The binder covers a patch of loops and short helical stretches where a phenylalanine, leucines, methionines and prolines sit among glutamates and arginines. This surface belongs to a phosphotyrosine protein phosphatase I domain-containing protein from Dermacoccaceae.

Target sequence: MATTGTILIVCSGNVCRSPYIDLLLQDALRGSGVQVASAGTTALVDRPMEEGSLVRLRDRHGIDGSGFRARQLTPAMIAAADLVLCATRDHRAEVVRIEPAGLRRTFALTDFSDLVREMAPGVPAPSFLDEPGMSEVALVVSGAARRRSLVHPRSEESADIPDPFRRGDAAFERMADEIDAVIGPVIRALRS

Starting 63-residue minibinder: MSIEELTPAQAEWMIERMFAIAERRGETPEEFLRKNPEAREYFEKNPAFRASFEAEERRRRRR

Predicted structure:
Amino acid sequence: MATTGTILIVCSGNVCRSPYIDLLLQDALRGSGVQVASAGTTALVDRPMEEGSLVRLRDRHGIDGSGFRARQLTPAMIAAADLVLCATRDHRAEVVRIEPAGLRRTFALTDFSDLVREMAPGVPAPSFLDEPGMSEVALVVSGAARRRSLVHPRSEESADIPDPFRRGDAAFERMADEIDAVIGPVIRALRS
Amino acid sequence: MSIEELTPAQAEWMIERMFAIAERRGETPEEFLRKNPEAREYFEKNPAFRASFEAEERRRRRR
């Protein structure tokens, strides 16, 4: 049986970036047993997803985000997650400050993508590597954490997903472009 | 692909998974190898697997 795992996506308001990433991963990982959710560090609690993110999920990916509602990040959410993916490196630092035990499983999205990009997908696992009840997400996270010493970090100017909130349609386009450019390796690693 | 053809990246992936499983079972990595003949075969036949095993063993002991 496929093992479960929990991924938490974090940005500030939980209306632009993290809902987009959240639903994109939910769709891509459907049927895998992986649970994906999102929250904001300063969330606009109960607000629907911003229109700019809604239309891009629909138009680029065929995903209906109209039922989404923003929620405030809590320490319990961080503690329960096998993987925390943040829109920016500052969000990662904030998550770790809230729950220091999460240090090894919390990453900026772009950095996580870089860490898992060269993981060797498609190698059939020998039976001694099959452990029932062990989270597949946790195993991928362990591999990514190991690779931190092996992968040169991207520059600060390319690490953060830009905040499009109240900045118009072009800003949402940039946000979606940057997320879509890095999400592939993440999906592949989590579906393997 | 044969055991001898594993790349260093593939070996690292396997070692990380193996150590996580051993930890869950309450086993040392050496006990895991002793109990799993297939894992021992990788250790015996693949230099990158052995190197990754030793590197990860040192890393975890420093914790």

All structures and binding changes here are computed predictions, not observations. Each design is made from the incumbent, the best so far. Residues cited with numbers above 100 are the target's, and the rest are the binder's.

Design 1 combines R17->A, I21->P and F32->Y. In helix 1, R17 forms a salt bridge with target E136 and touches L139, while I21 lies against L129 and E131. F32, in helix 2, meets target F128. Relative to the start, the mutations weaken the predicted association. No reliable pose emerges. Proline may disrupt the helix, but its effect is not isolated.

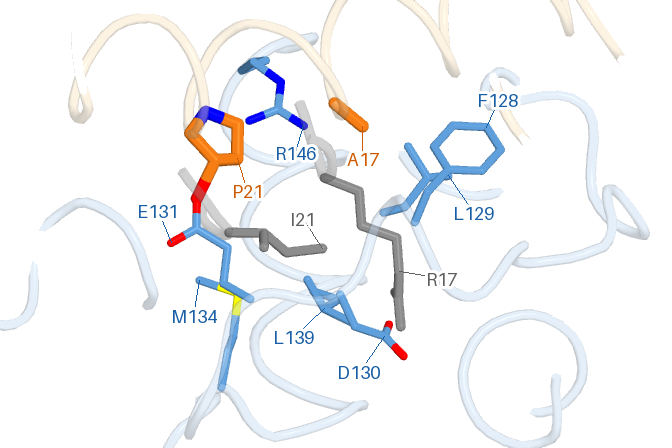
R17->A and I21->P near target L129, E131 and L139, with old side chains gray, new ones orange and target residues blue. These views use one predicted model apiece and draw its polar contacts as dashes; only those that persist from model to model count as bonds in the text.

Design 2 makes E12->Y, I21->L and R25->M in helix 1. E12 grazes target R146 and R147, I21 touches L129 and E131, and R25 pairs with E131. If you make these mutations, predicted binding goes down. The binder's placement becomes uncertain, possibly because methionine cannot replace the charge facing E131.

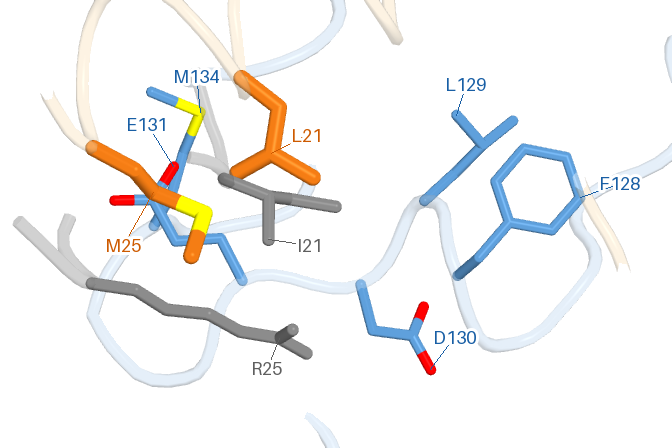
I21->L and R25->M beside target L129 and E131.

Design 3 carries Y42->I in helix 3, with E56->F and R60->V in helix 4. Y42 rests on target P126 and F128, E56 pairs with R146, and R60 has no lasting contact. Variant versus incumbent: they are predicted to bind about equally, so the start stays. I42 keeps F128 and F56 lies against R146, suggesting that packing can substitute for that salt bridge.

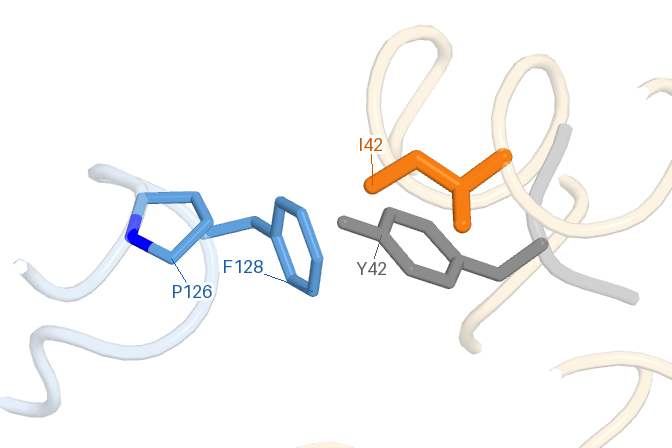
Y42->I beside target P126 and F128.

Design 4 introduces R17->F, R24->F and A39->W. R17 pairs with target E136, R24 in helix 1 pairs with E131 and touches M134, and A39 in helix 3 meets F128. The set is expected to weaken binding. Without a dependable pose, crowding at F128 is only a plausible cause.

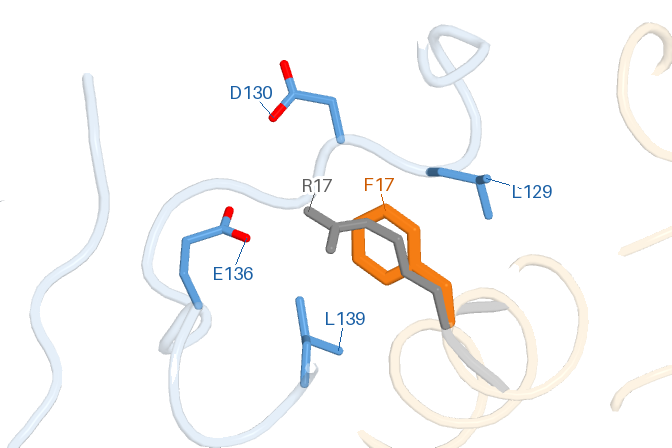
R17->F, overlaid on the incumbent's pose, near target L129, E136 and L139.

Design 5 makes E16->R, I21->L and S52->E. E16, in helix 1, hydrogen-bonds to target S142 and touches R146. I21 meets L129 and E131, while S52 in helix 4 has no regular partner. Against the incumbent, the modelled association weakens. The new contacts are unresolved. R16 may repel R146, although I21->L, shared with design 2, is also suspect.

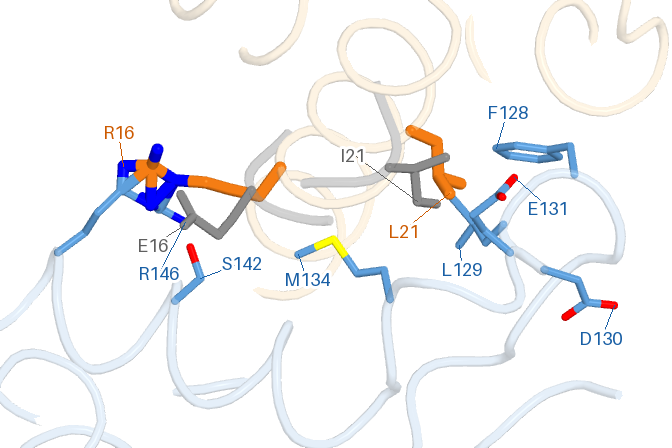
I21->L and E16->R near target L129, E131, S142 and R146.

Design 6 tests F32->Y alone, changing a ring that sits against target F128. With this mutation, computed binding goes down. The binder finds no convincing placement. The added hydroxyl may be costly to bury in this nonpolar contact, and could have contributed in design 1.

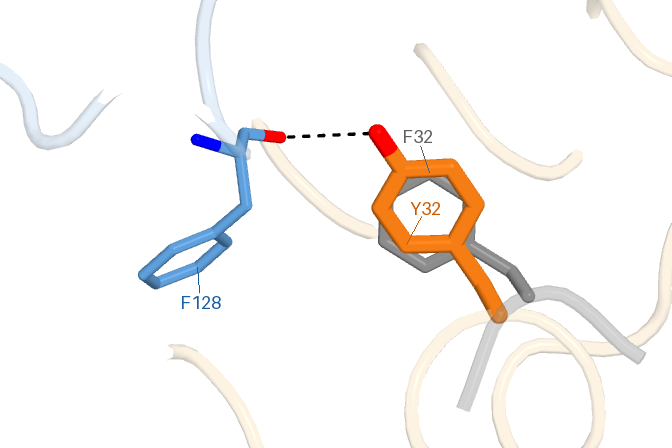
F32->Y beside target F128.

Design 7 makes R24->H, replacing the arginine that bridges to target E131 and touches M134. So, variant versus incumbent: the variant is predicted to bind far tighter, and becomes the incumbent. H24 hydrogen-bonds to E131 and nestles against E131, G133 and M134. A compact polar ring probably fits this loop better than a long, flexible chain while still satisfying the glutamate, which the phenylalanine in design 4 cannot do.

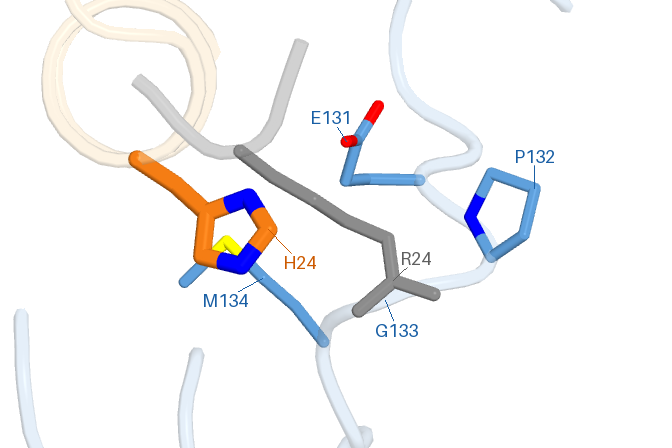
R24->H at the target loop from E131 to M134.

Design 8 makes M18->E in helix 1, where methionine touches target F128. This is expected to weaken binding greatly. No trustworthy pose remains, and the likely reason is the cost of pulling a carboxylate out of water into nonpolar surroundings.

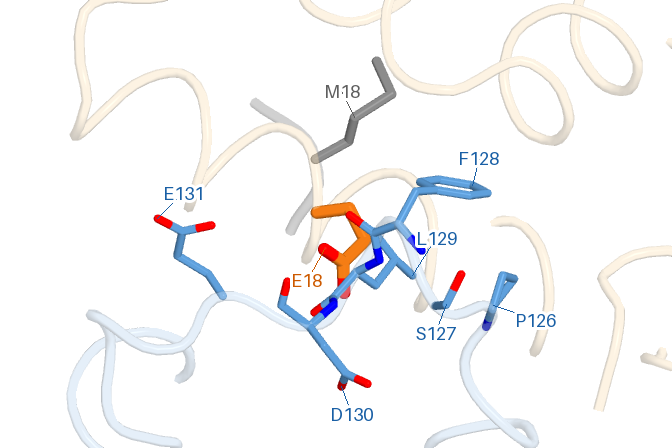
M18->E, overlaid on the incumbent's pose, near target F128 and L129.

Design 9 combines Q10->L, E12->Q and R17->H in helix 1. Q10 touches target V123, E12 brushes R147, and R17 engages E136 and L139. Relative to the incumbent, the predicted association is much weaker. L10 keeps V123, Q12 has no stable contact, and H17 keeps L139 without the E136 bridge. Target R146 also trades its bridge with binder E16 for one with E23. This rearranged charge pairing may matter, but no single mutation can be blamed.

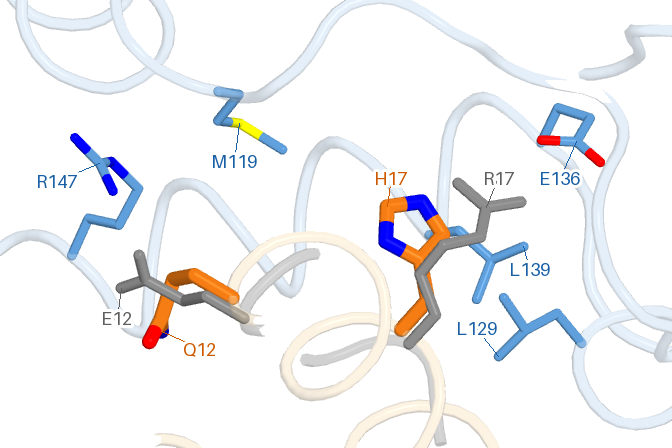
R17->H and E12->Q near target E136, L139 and R147.

Design 10 makes only R17->Y, again replacing the partner of target E136 and L139. If you make this mutation, predicted binding roughly stays put, and R17 is retained. Y17 lies against L129 and L139, while binder Q10 gains hydrogen bonds to the backbone of target P121 and G122. These gains may offset the lost salt bridge, which appears dispensable.

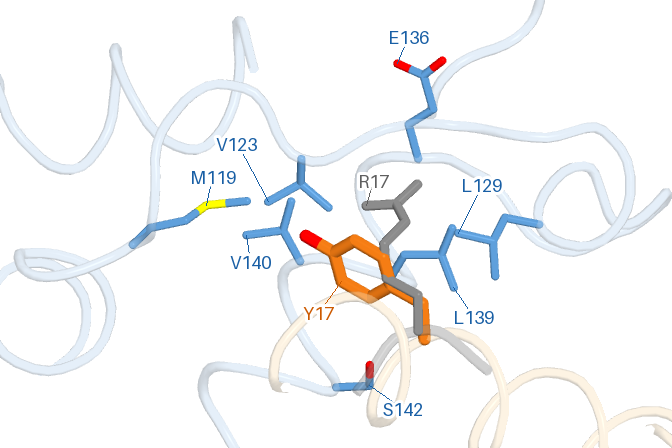
R17->Y among target L129, E136 and L139.

Design 11 pairs E16->Y with E56->Y. In the incumbent, both glutamates bridge to target R146, and E16 also bridges to R147. Variant and incumbent come out about level in computed binding, so neither mutation is kept. Y16 reaches M119, G143 and R147, while Y56 only skims R146 and L150. That packing, with a new bridge from binder E12 to R147, may compensate for the missing charges.

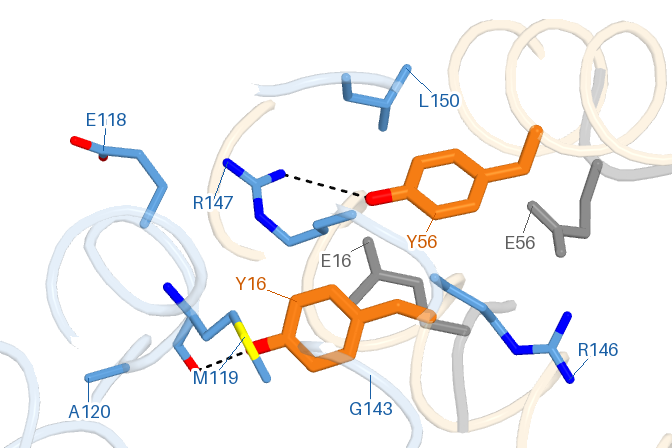
E16->Y and E56->Y near target M119, R146 and R147.

Design 12 makes A39->I, enlarging a small side chain that touches target F128. The mutation is expected to weaken binding. I39 still meets F128, but binder Y42 loses target P126. Extra bulk probably displaces neighboring packing, consistent with the A39->W result in design 4.

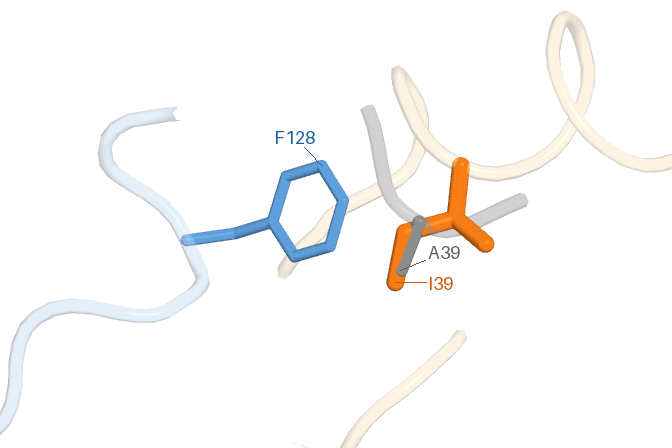
A39->I beside target F128.

Design 13 combines R17->K and E38->D. R17 contacts target E136 and L139, while E38 in helix 3 hydrogen-bonds to S127 and touches F128. Relative to the incumbent, the pair strengthens the predicted association and is carried forward. K17 lies against L129, and D38 keeps both contacts. Binder M1 and L6 gain target P124, and Q10 bonds to the P121 backbone. Closer seating of the N-terminal end may explain the gain, though neither mutation is isolated.

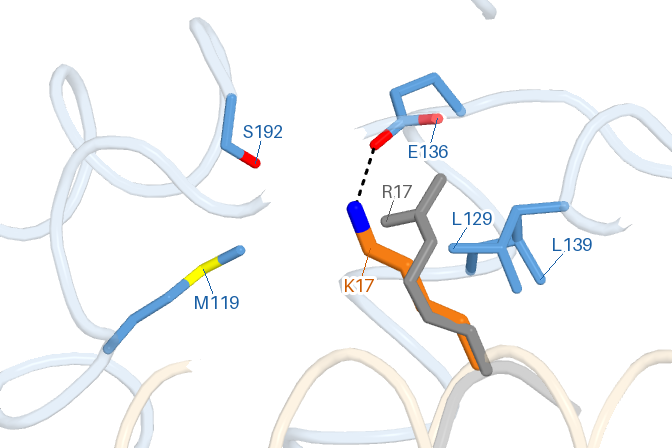
R17->K near target L129, E136 and L139.

Design 14 makes Q10->M, R25->E and R60->P. Q10 touches target A120 and V123 and bonds to the P121 and G122 backbone, R25 pairs with E131, and R60 has no persistent partner. With these mutations, modelled binding drops sharply. The pose is undetermined, and each change could contribute: methionine lacks glutamine's amide, E25 may repel E131, and proline may distort helix 4.

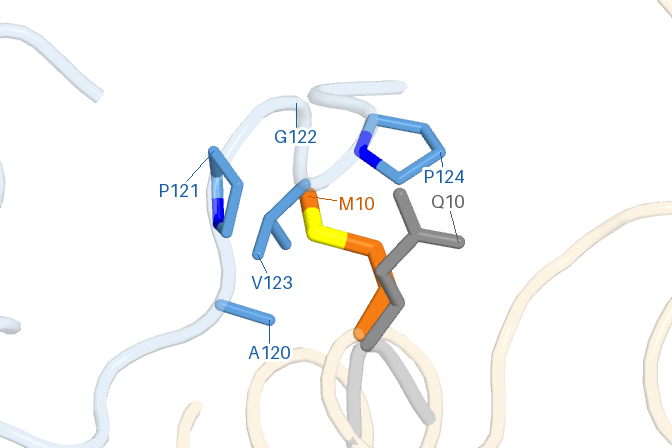
Q10->M, overlaid on the incumbent's pose, beside target A120 through P124.

Design 15 makes A20->I in helix 1, D38->E and E56->N. A20 only just reaches target M134, L139 and S142, D38 contacts S127 and F128, and E56 bridges to R146. So, variant versus incumbent: the variant is predicted to bind tighter, and takes over. I20 presses against M134, L139, S142 and R146. The restored E38 keeps F128 without the S127 bond, and N56 hydrogen-bonds to R146. Filling the space at position 20 is a plausible reason, but the credit belongs to the set.

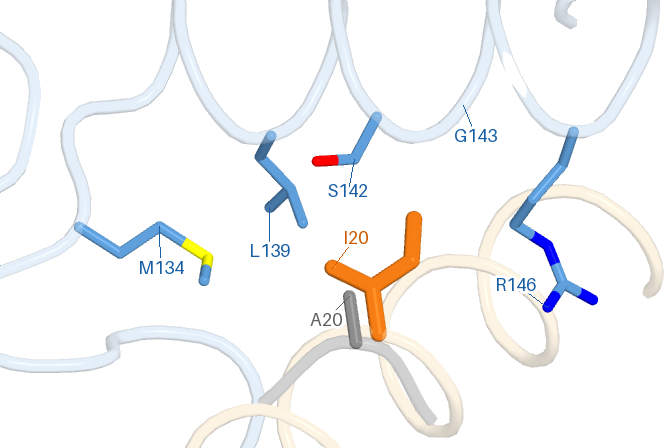
A20->I among target M134, L139, S142 and R146.

Design 15 is the overall best, predicted to bind far better than the start. Its net mutations are R17->K, A20->I, R24->H and E56->N.

Final sequence: MSIEELTPAQAEWMIEKMFIIAEHRGETPEEFLRKNPEAREYFEKNPAFRASFEANERRRRRR

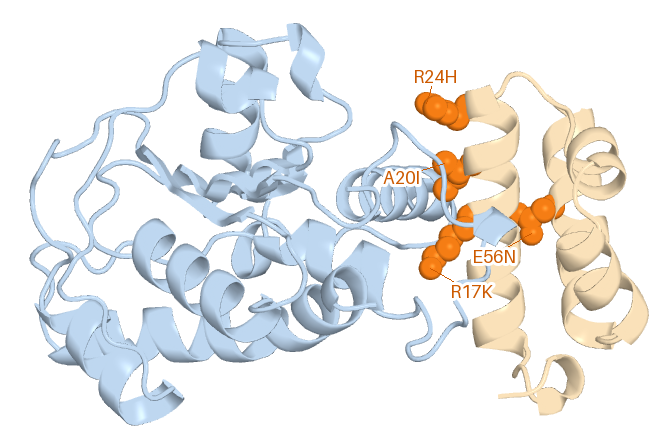
The final complex, with the target pale blue, the binder pale orange and side chains that differ from the start as orange spheres.

The predictions favor a binder helix that lays W13, M14, I20 and I21 across the target's nonpolar V123, L129, M134 and L139, with polar groups at the edges. Q10 bonds to loop backbone, while H24 and a positive R25 engage target E131. Histidine at 24 is the only gain traced to a single mutation. Lysine suits position 17, touching L129 and L139 and bridging to E136 in the final model, although tyrosine does about as well as arginine there.

Around target F128, the predictions favor a close fit from binder F32, N36, E38, A39 and Y42, with phenylalanine at 32 and a small residue at 39. The edge by target R146 and R147 is more tolerant, accepting acidic or aromatic residues at binder 16 and 56, and asparagine at 56. The clearest things to avoid are a negative charge at 18, a hydroxyl at 32 and bulk at 39. Helical prolines, leucine at 21 and charge reversals at 16 or 25 also look unfavorable, though they appear only in combinations.